Notes on a nanobody for a CoA-binding protein from Flavobacteriaceae

The target was a CoA-binding protein from Flavobacteriaceae, and the binder a nanobody (VHH). The site is a mixed surface: helices bring oily side chains close to both positive and negative charges, and a neighboring loop exposes backbone polar groups. A binder must cover the oily parts without burying a charge or a polar group that has no partner. All structures and outcomes here were computed, with binding judged from modelled complexes and how their interfaces scored; nothing was measured.

Target sequence: MCKTLVFGASLKSNRYSNLAVNRLVENGFETQAFGIKPGTISTIKVTENLGEIANIDIVTLYMRSELQKKYYKEIVGLQPQTVIFNPGTENVEFYDILRENNIEVLVACTLVLLSTRQYGCK
Starting nanobody: QVQLVESGGGSAQPGGSLRLSCAVSGSISRIYIAGWFRQAPGKQRELVARIWVSRGIINYADSVKGRFTISRDNGWNTVYLQSNSLKPEDSAVYYCNVLADLGGSPGLKAYWGQGTQVTVSS

Predicted structure:
Amino acid sequence: MCKTLVFGASLKSNRYSNLAVNRLVENGFETQAFGIKPGTISTIKVTENLGEIANIDIVTLYMRSELQKKYYKEIVGLQPQTVIFNPGTENVEFYDILRENNIEVLVACTLVLLSTRQYGCK
Amino acid sequence: QVQLVESGGGSAQPGGSLRLSCAVSGSISRIYIAGWFRQAPGKQRELVARIWVSRGIINYADSVKGRFTISRDNGWNTVYLQSNSLKPEDSAVYYCNVLADLGGSPGLKAYWGQGTQVTVSS
Repeated sequence: MCKTLVFGASLKSNRYSNLAVNRLVENGFETQAFGIKPGTISTIKVTENLGEIANIDIVTLYMRSELQKKYYKEIVGLQPQTVIFNPGTENVEFYDILRENNIEVLVACTLVLLSTRQYGCK
Repeated sequence: QVQLVESGGGSAQPGGSLRLSCAVSGSISRIYIAGWFRQAPGKQRELVARIWVSRGIINYADSVKGRFTISRDNGWNTVYLQSNSLKPEDSAVYYCNVLADLGGSPGLKAYWGQGTQVTVSS
């Protein structure tokens, strides 16, 4: 089972996080989305409530490092296998926190991983 | 150093109850998240229940909603899981988990207990 949380999902169709939700669904991955504005992307509810999110294997980040600081505890608390840092989201401080907690850090573009069929859980 | 010790596991009949306890000891500045996970043979570890302290949110796995209750004492010395209406499907090793700040940098560390076996007869 390989369940993905798009963290920082946008309802705006011109944003990479929006496209990522669509591509994950199109590629058959279980997908949840968290963002500051609730709504729907394709068939996926974007929630602002972390209480609706459970059993996540991969977190893919679509927020810059300053915003990430507000969510370190929450993301580690989800205990995913992997956190993906998409371009523009790199955060060395968070890499250290994740690695100390046995969470894999993957610096990569989610859309590229999907398009090249490299996306998935181990 | 921080130590988590689970207790209260054992055998139960279907429909029975067990109260799991997690004793938390050591030098902890703050607990951010406390929870229970379980792992049955041949399966991945899964969330059972989690308290997000700073957010005031409690997660429950769908399979335990209405039957299990997570709680804690006022000092966060013990985290509990009241497990009612037990089913054979609840048989697993149950692990306590906390995310804590030890006052260092980066400061955030997840701790796991050794686990306690719950066995519900079929």

Residues are numbered sequentially along each chain. On the target, K73 and E74 lie on a helix beside V76, G77 and L78; I97, E100 and N101 lie on another; I53, A54 and N55 belong to a loop. In the starting model, the binder's CDR2 reached the loop and the first helix, while its CDR3 lay across K73, I97 and the E100/N101 end. The starting nanobody was the first "best design so far".

The first candidate carried K109→T in CDR3. The lysine's side chain had hydrogen-bonded to the backbone of target E100. The K109→T variant was predicted to bind less tightly than the best design so far, which was kept. The model gave no trustworthy placement for T109. Threonine is shorter and uncharged, so it probably could not replace lysine's reach.

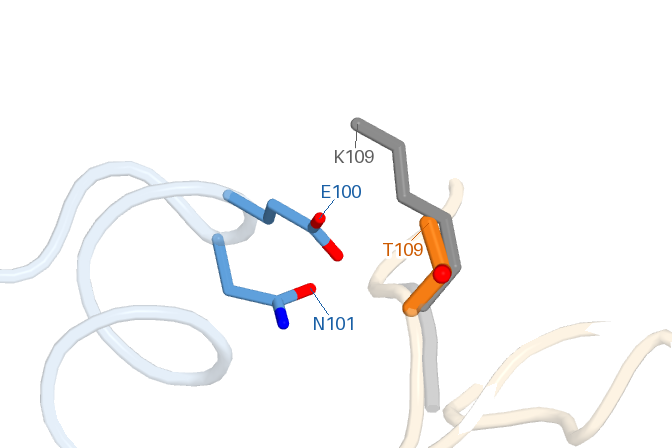
K109→T laid onto the earlier design's pose, with the old side chain in gray, the new one in orange and target residues E100 and N101 in blue. In every panel, a dashed line is a polar contact in that particular model; the text follows the consensus of the predictions, so the two can differ.

The same lysine, with the same bond to E100, was then changed by K109→G. The predicted grip on the target loosened by a wide margin, and the best design stayed as it was. The position of G109 could not be modelled with confidence. Glycine has no side chain at all, which likely left nothing to reach E100.

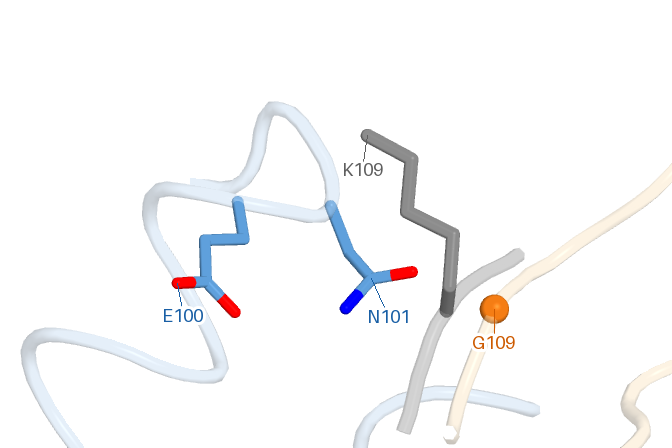
Close-up of K109→G with target residues E100 and N101.

A third candidate at this site, K109→N, kept a polar group in place of the lysine that bonded to E100. Predicted binding deteriorated versus the best design so far, and the mutation was not carried forward. N109 had no dependable pose. Polarity alone seems not to have been enough; asparagine is shorter than lysine and lacks its charge.

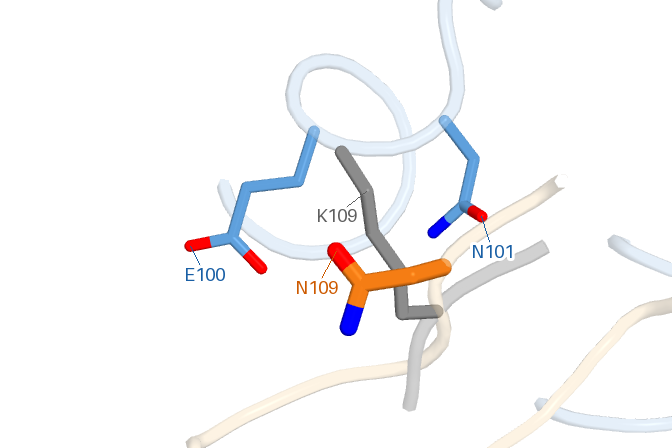
Close-up of K109→N with target residues E100 and N101.

A110→D changed the neighboring CDR3 residue, whose backbone hydrogen-bonded to target N101. Per the model, binding moved far downward relative to the best design so far, which remained in place. D110 could not be placed reliably. The original bond did not use the alanine side chain, so the likelier trouble is the added size and negative charge at a spot that had held a small, neutral residue.

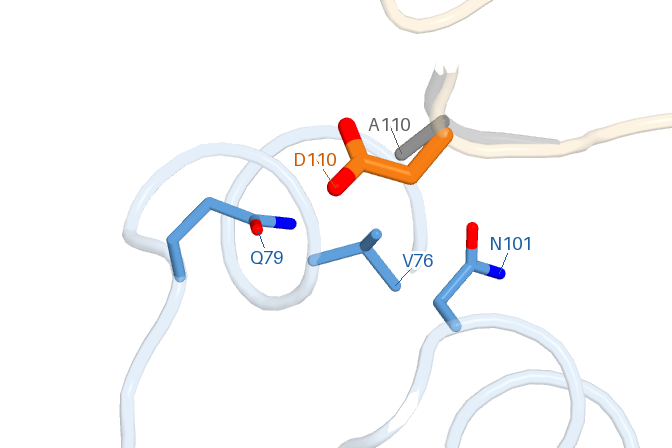
A110→D laid onto the earlier design's pose, with target residues V76, Q79 and N101.

R50→I moved to CDR2, where the arginine side chain hydrogen-bonded to the backbone of target I53 and G77. This variant was expected to bind the target far less tightly than the best design so far, and it was set aside. The model offered no firm position for I50. Isoleucine cannot form hydrogen bonds through its side chain, so those backbone groups probably lost their partner.

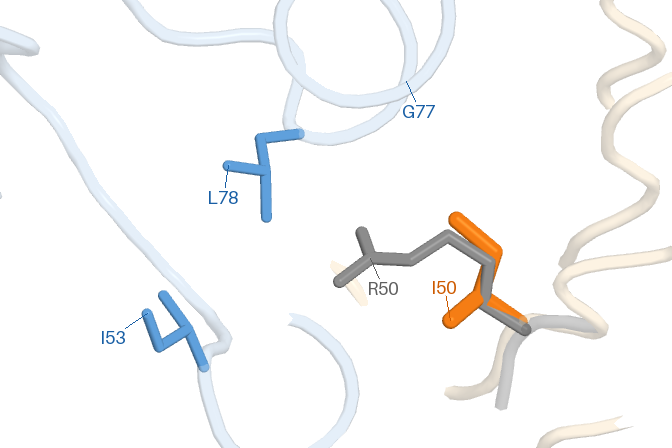
Close-up of R50→I with target residues I53, G77 and L78.

G107→R replaced a CDR3 glycine that had no steady contact with the target. The predicted grip tightened, and G107→R became part of the best design so far. Yet R107 made no steady contact either, so the contacts do not explain the gain.

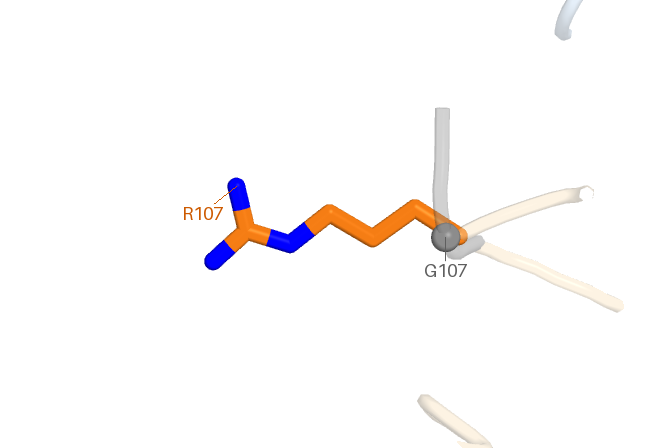
Close-up of G107→R, where no target residue is near enough to be drawn.

The next candidate combined Y32→I/R50→T/P106→Q. Before the change, Y32 in CDR1 packed against target K73, R50 bonded to the backbone of I53, and P106 in CDR3 rested on E100. Predicted binding deteriorated severely, and all three mutations were dropped. None of the new residues had a confident position. Threonine is too short to copy arginine's reach, which may have contributed, but the trio does not show which mutation did the harm.

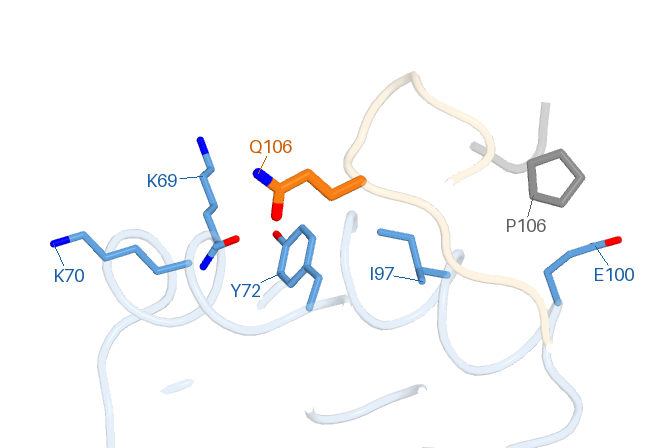
P106→Q laid onto the earlier design's pose, with target residues K69, K70, Y72, I97 and E100.

L108→F changed a CDR3 leucine that packed on target Y72, K73 and I97 and whose backbone bonded to N101. Per the model, binding moved upward from the best design so far, and F108 was carried forward. The phenylalanine covered the same three residues and also V76, while R107 gained a salt bridge with E100. The backbone bond to N101, the K109 bond to E100 and the packing of L99 on V76 disappeared. A larger aromatic face on this oily patch probably outweighed those losses.

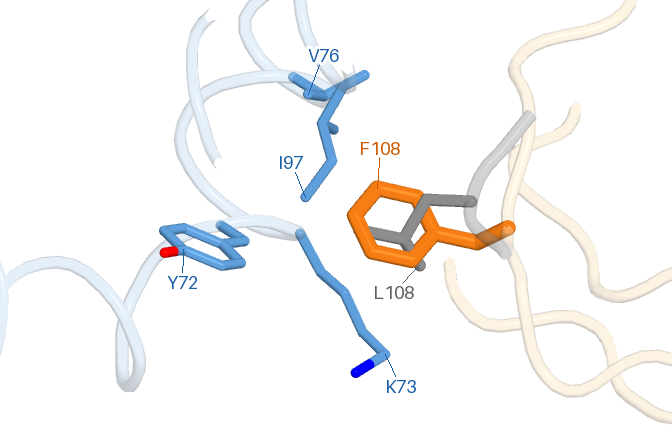
Close-up of L108→F with target residues Y72, K73, V76 and I97.

R50→Y returned to the CDR2 arginine, still bonded to the backbone of I53. This variant was predicted to bind far less tightly than the best design so far, so R50 stayed. Y50 had no credible pose. Tyrosine can hydrogen-bond, but it is rigid and bulky where arginine is long and flexible, and that may be why it failed here.

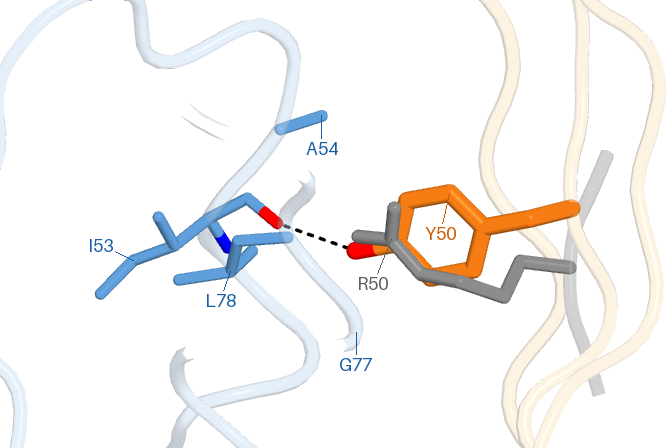
Close-up of R50→Y with target residues I53, A54, G77 and L78.

S54→E altered a CDR2 serine with no steady target contact. The modelled grip tightened, and E54 joined the best design so far. The glutamate only grazed K73, and L99 regained its packing on V76. An acidic group near a lysine is a plausible source of the gain, though the contact was slight.

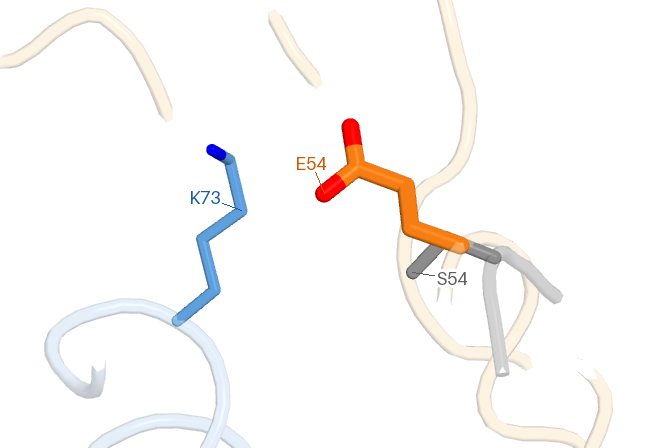
Close-up of S54→E with target residue K73.

Y32→A/N59→L/R107→Y came together. Y32 packed on K73; N59, in CDR2, bonded through its side chain to the backbone of L50 and G51 and packed on G51; R107 had no steady contact. Predicted binding improved over the best design so far, and all three mutations were carried forward. A32 and Y107 made no steady contact, while L59 lay lightly against G51, E52, I53 and A54. Elsewhere, binder D101 formed a salt bridge with K73 and R50 bonded to the backbone of G51, but W52 lost its packing on L78 and R55 its packing on L50. R30 also came near K73, a pairing of like charges. The gain belongs to the trio and cannot be divided from this result.

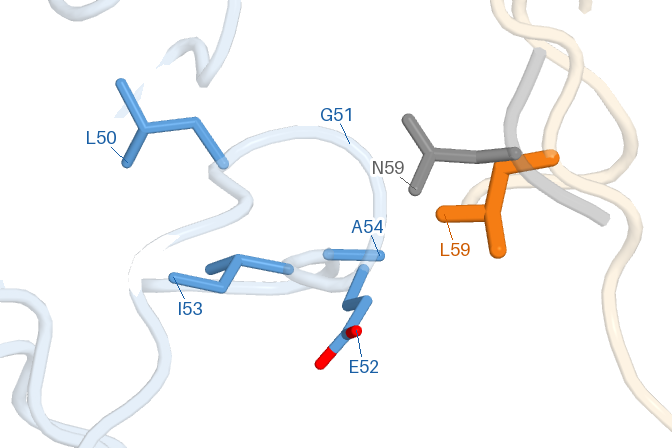
Close-up of N59→L with target residues L50, G51, E52, I53 and A54.

K109→L was tried on this new background, where K109 formed a salt bridge with E100. Per the model, binding moved far downward, and the lysine was retained. L109 still packed on E100, and the F108 backbone regained its bond to N101, but F108 lost V76. Leucine offers bulk without charge, so it probably left the acidic E100 unpaired.

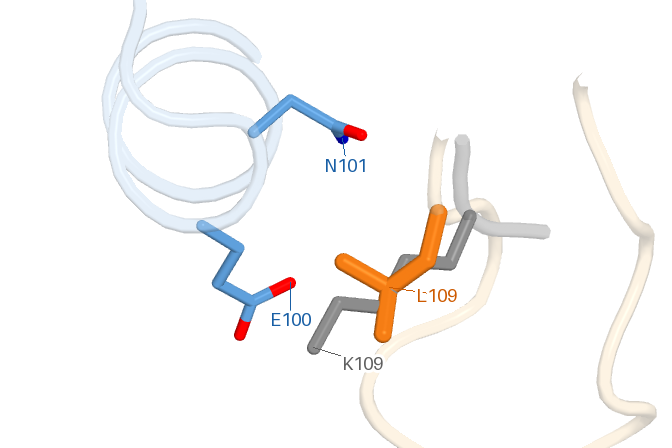
Close-up of K109→L with target residues E100 and N101.

L59→N tested position 59 by itself, removing the leucine that lightly touched G51, E52, I53 and A54. The variant was expected to bind less tightly than the best design so far, so L59 stayed. N59 recovered its bond to the G51 backbone and its packing on G51; W52 regained L78, R55 regained L50, and K109 bonded to the E100 backbone. L47 lost A54, and R50 lost its bond to G51. More listed contacts did not mean better predicted binding; an oily side chain may simply suit this spot better than a polar one.

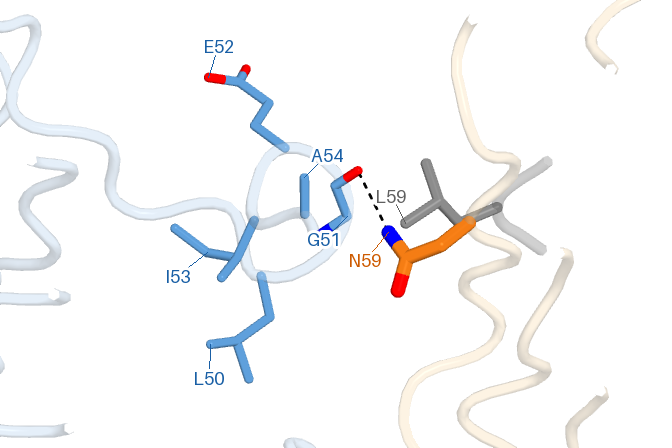
Close-up of L59→N with target residues L50, G51, E52, I53 and A54.

L99→I changed a CDR3 leucine packed on K73 and V76. The predicted grip neither tightened nor loosened, and the best design so far was left unchanged. I99 packed on V76 and G77 instead, while I33 picked up K73. One oily residue replaced another of equal size, and the exchanged contacts seem to have balanced.

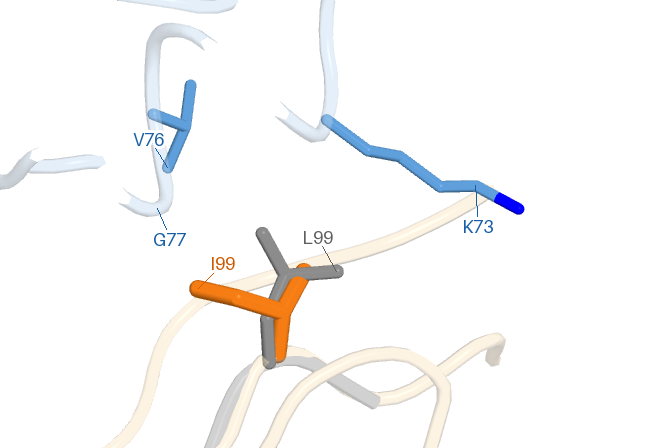
Close-up of L99→I with target residues K73, V76 and G77.

E54→V/L99→V/Y107→A removed a glutamate that now formed a salt bridge with K73, a leucine packed on K73 and V76, and a tyrosine without steady contact. Predicted binding improved over the best design so far, and the trio was carried forward. V54 and A107 had no steady contact, and V99 packed only on K73. The contacts do not explain the gain, and no single mutation can claim it.

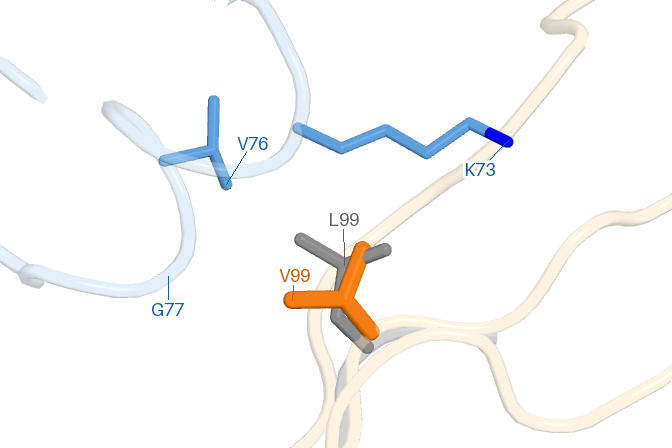
Close-up of L99→V with target residues K73, V76 and G77.

L59→N/V99→I/A107→R changed L59, now packed on E52, V99, packed on K73, and A107, which touched nothing steadily. Per the model, binding moved far downward, and none of the three was kept. N59 bonded to the G51 backbone and packed on G51, I99 shifted to G77, and R107 made no steady contact. R50 exchanged its G51 bond for one to G77, W52 lost G51, and K109 lost its salt bridge with E100. That lost charge pair may matter, but the mutations cannot be separated.

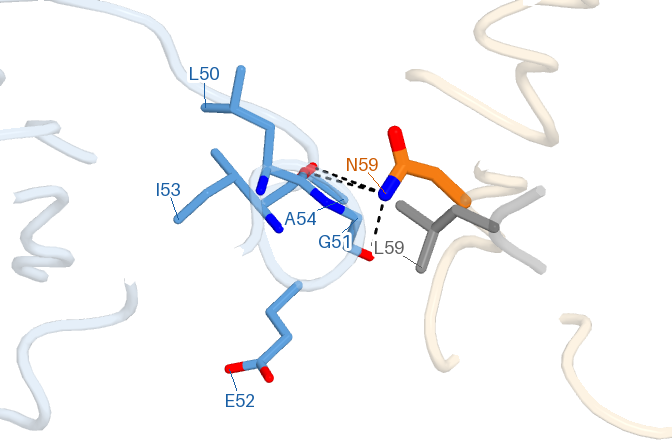
Close-up of L59→N with target residues L50, G51, E52, I53 and A54.

The overall best was therefore the design carrying V54, V99 and A107, together with the earlier A32, L59 and F108. It was predicted to bind far better than the starting nanobody.

Final nanobody: QVQLVESGGGSAQPGGSLRLSCAVSGSISRIAIAGWFRQAPGKQRELVARIWVVRGIILYADSVKGRFTISRDNGWNTVYLQSNSLKPEDSAVYYCNVVADLGGSPAFKAYWGQGTQVTVSS

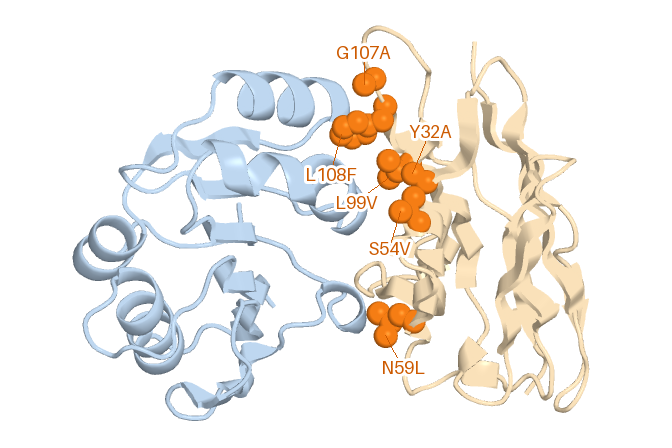
The whole final complex, with the target in pale blue, the binder in pale orange and side chains that differ from the start as orange spheres.

For this target, the predictions favor a binder that matches each part of the site in kind. Near E100, position 109 wants a long, positively charged side chain: threonine, glycine, asparagine and leucine all fell short of lysine. By the loop, position 50 favors arginine, which bonds to the backbone of G51 and I53 in the final model; isoleucine and tyrosine each cost much, and threonine failed within a trio. Over Y72, K73, V76 and I97, position 108 favors a broad aromatic residue, with phenylalanine ahead of leucine. Position 59 favors leucine over asparagine, as the single reversal showed. Position 110 is best kept small and neutral, though aspartate was its only test.

K73 is met in the final model by D101 and by the oily side chains of V99 and F108. At position 99, leucine and isoleucine were predicted to be equivalent; valine looked good only in company. Positions 32, 54 and 107 remain unsettled, because their later changes came in groups. R55 with E74 and W112 with Q79 also carry the modelled interface, but neither binder residue was varied. The main things to avoid are shortening or neutralizing K109, replacing R50, putting a negative charge at 110, and judging a mutation by its number of contacts alone.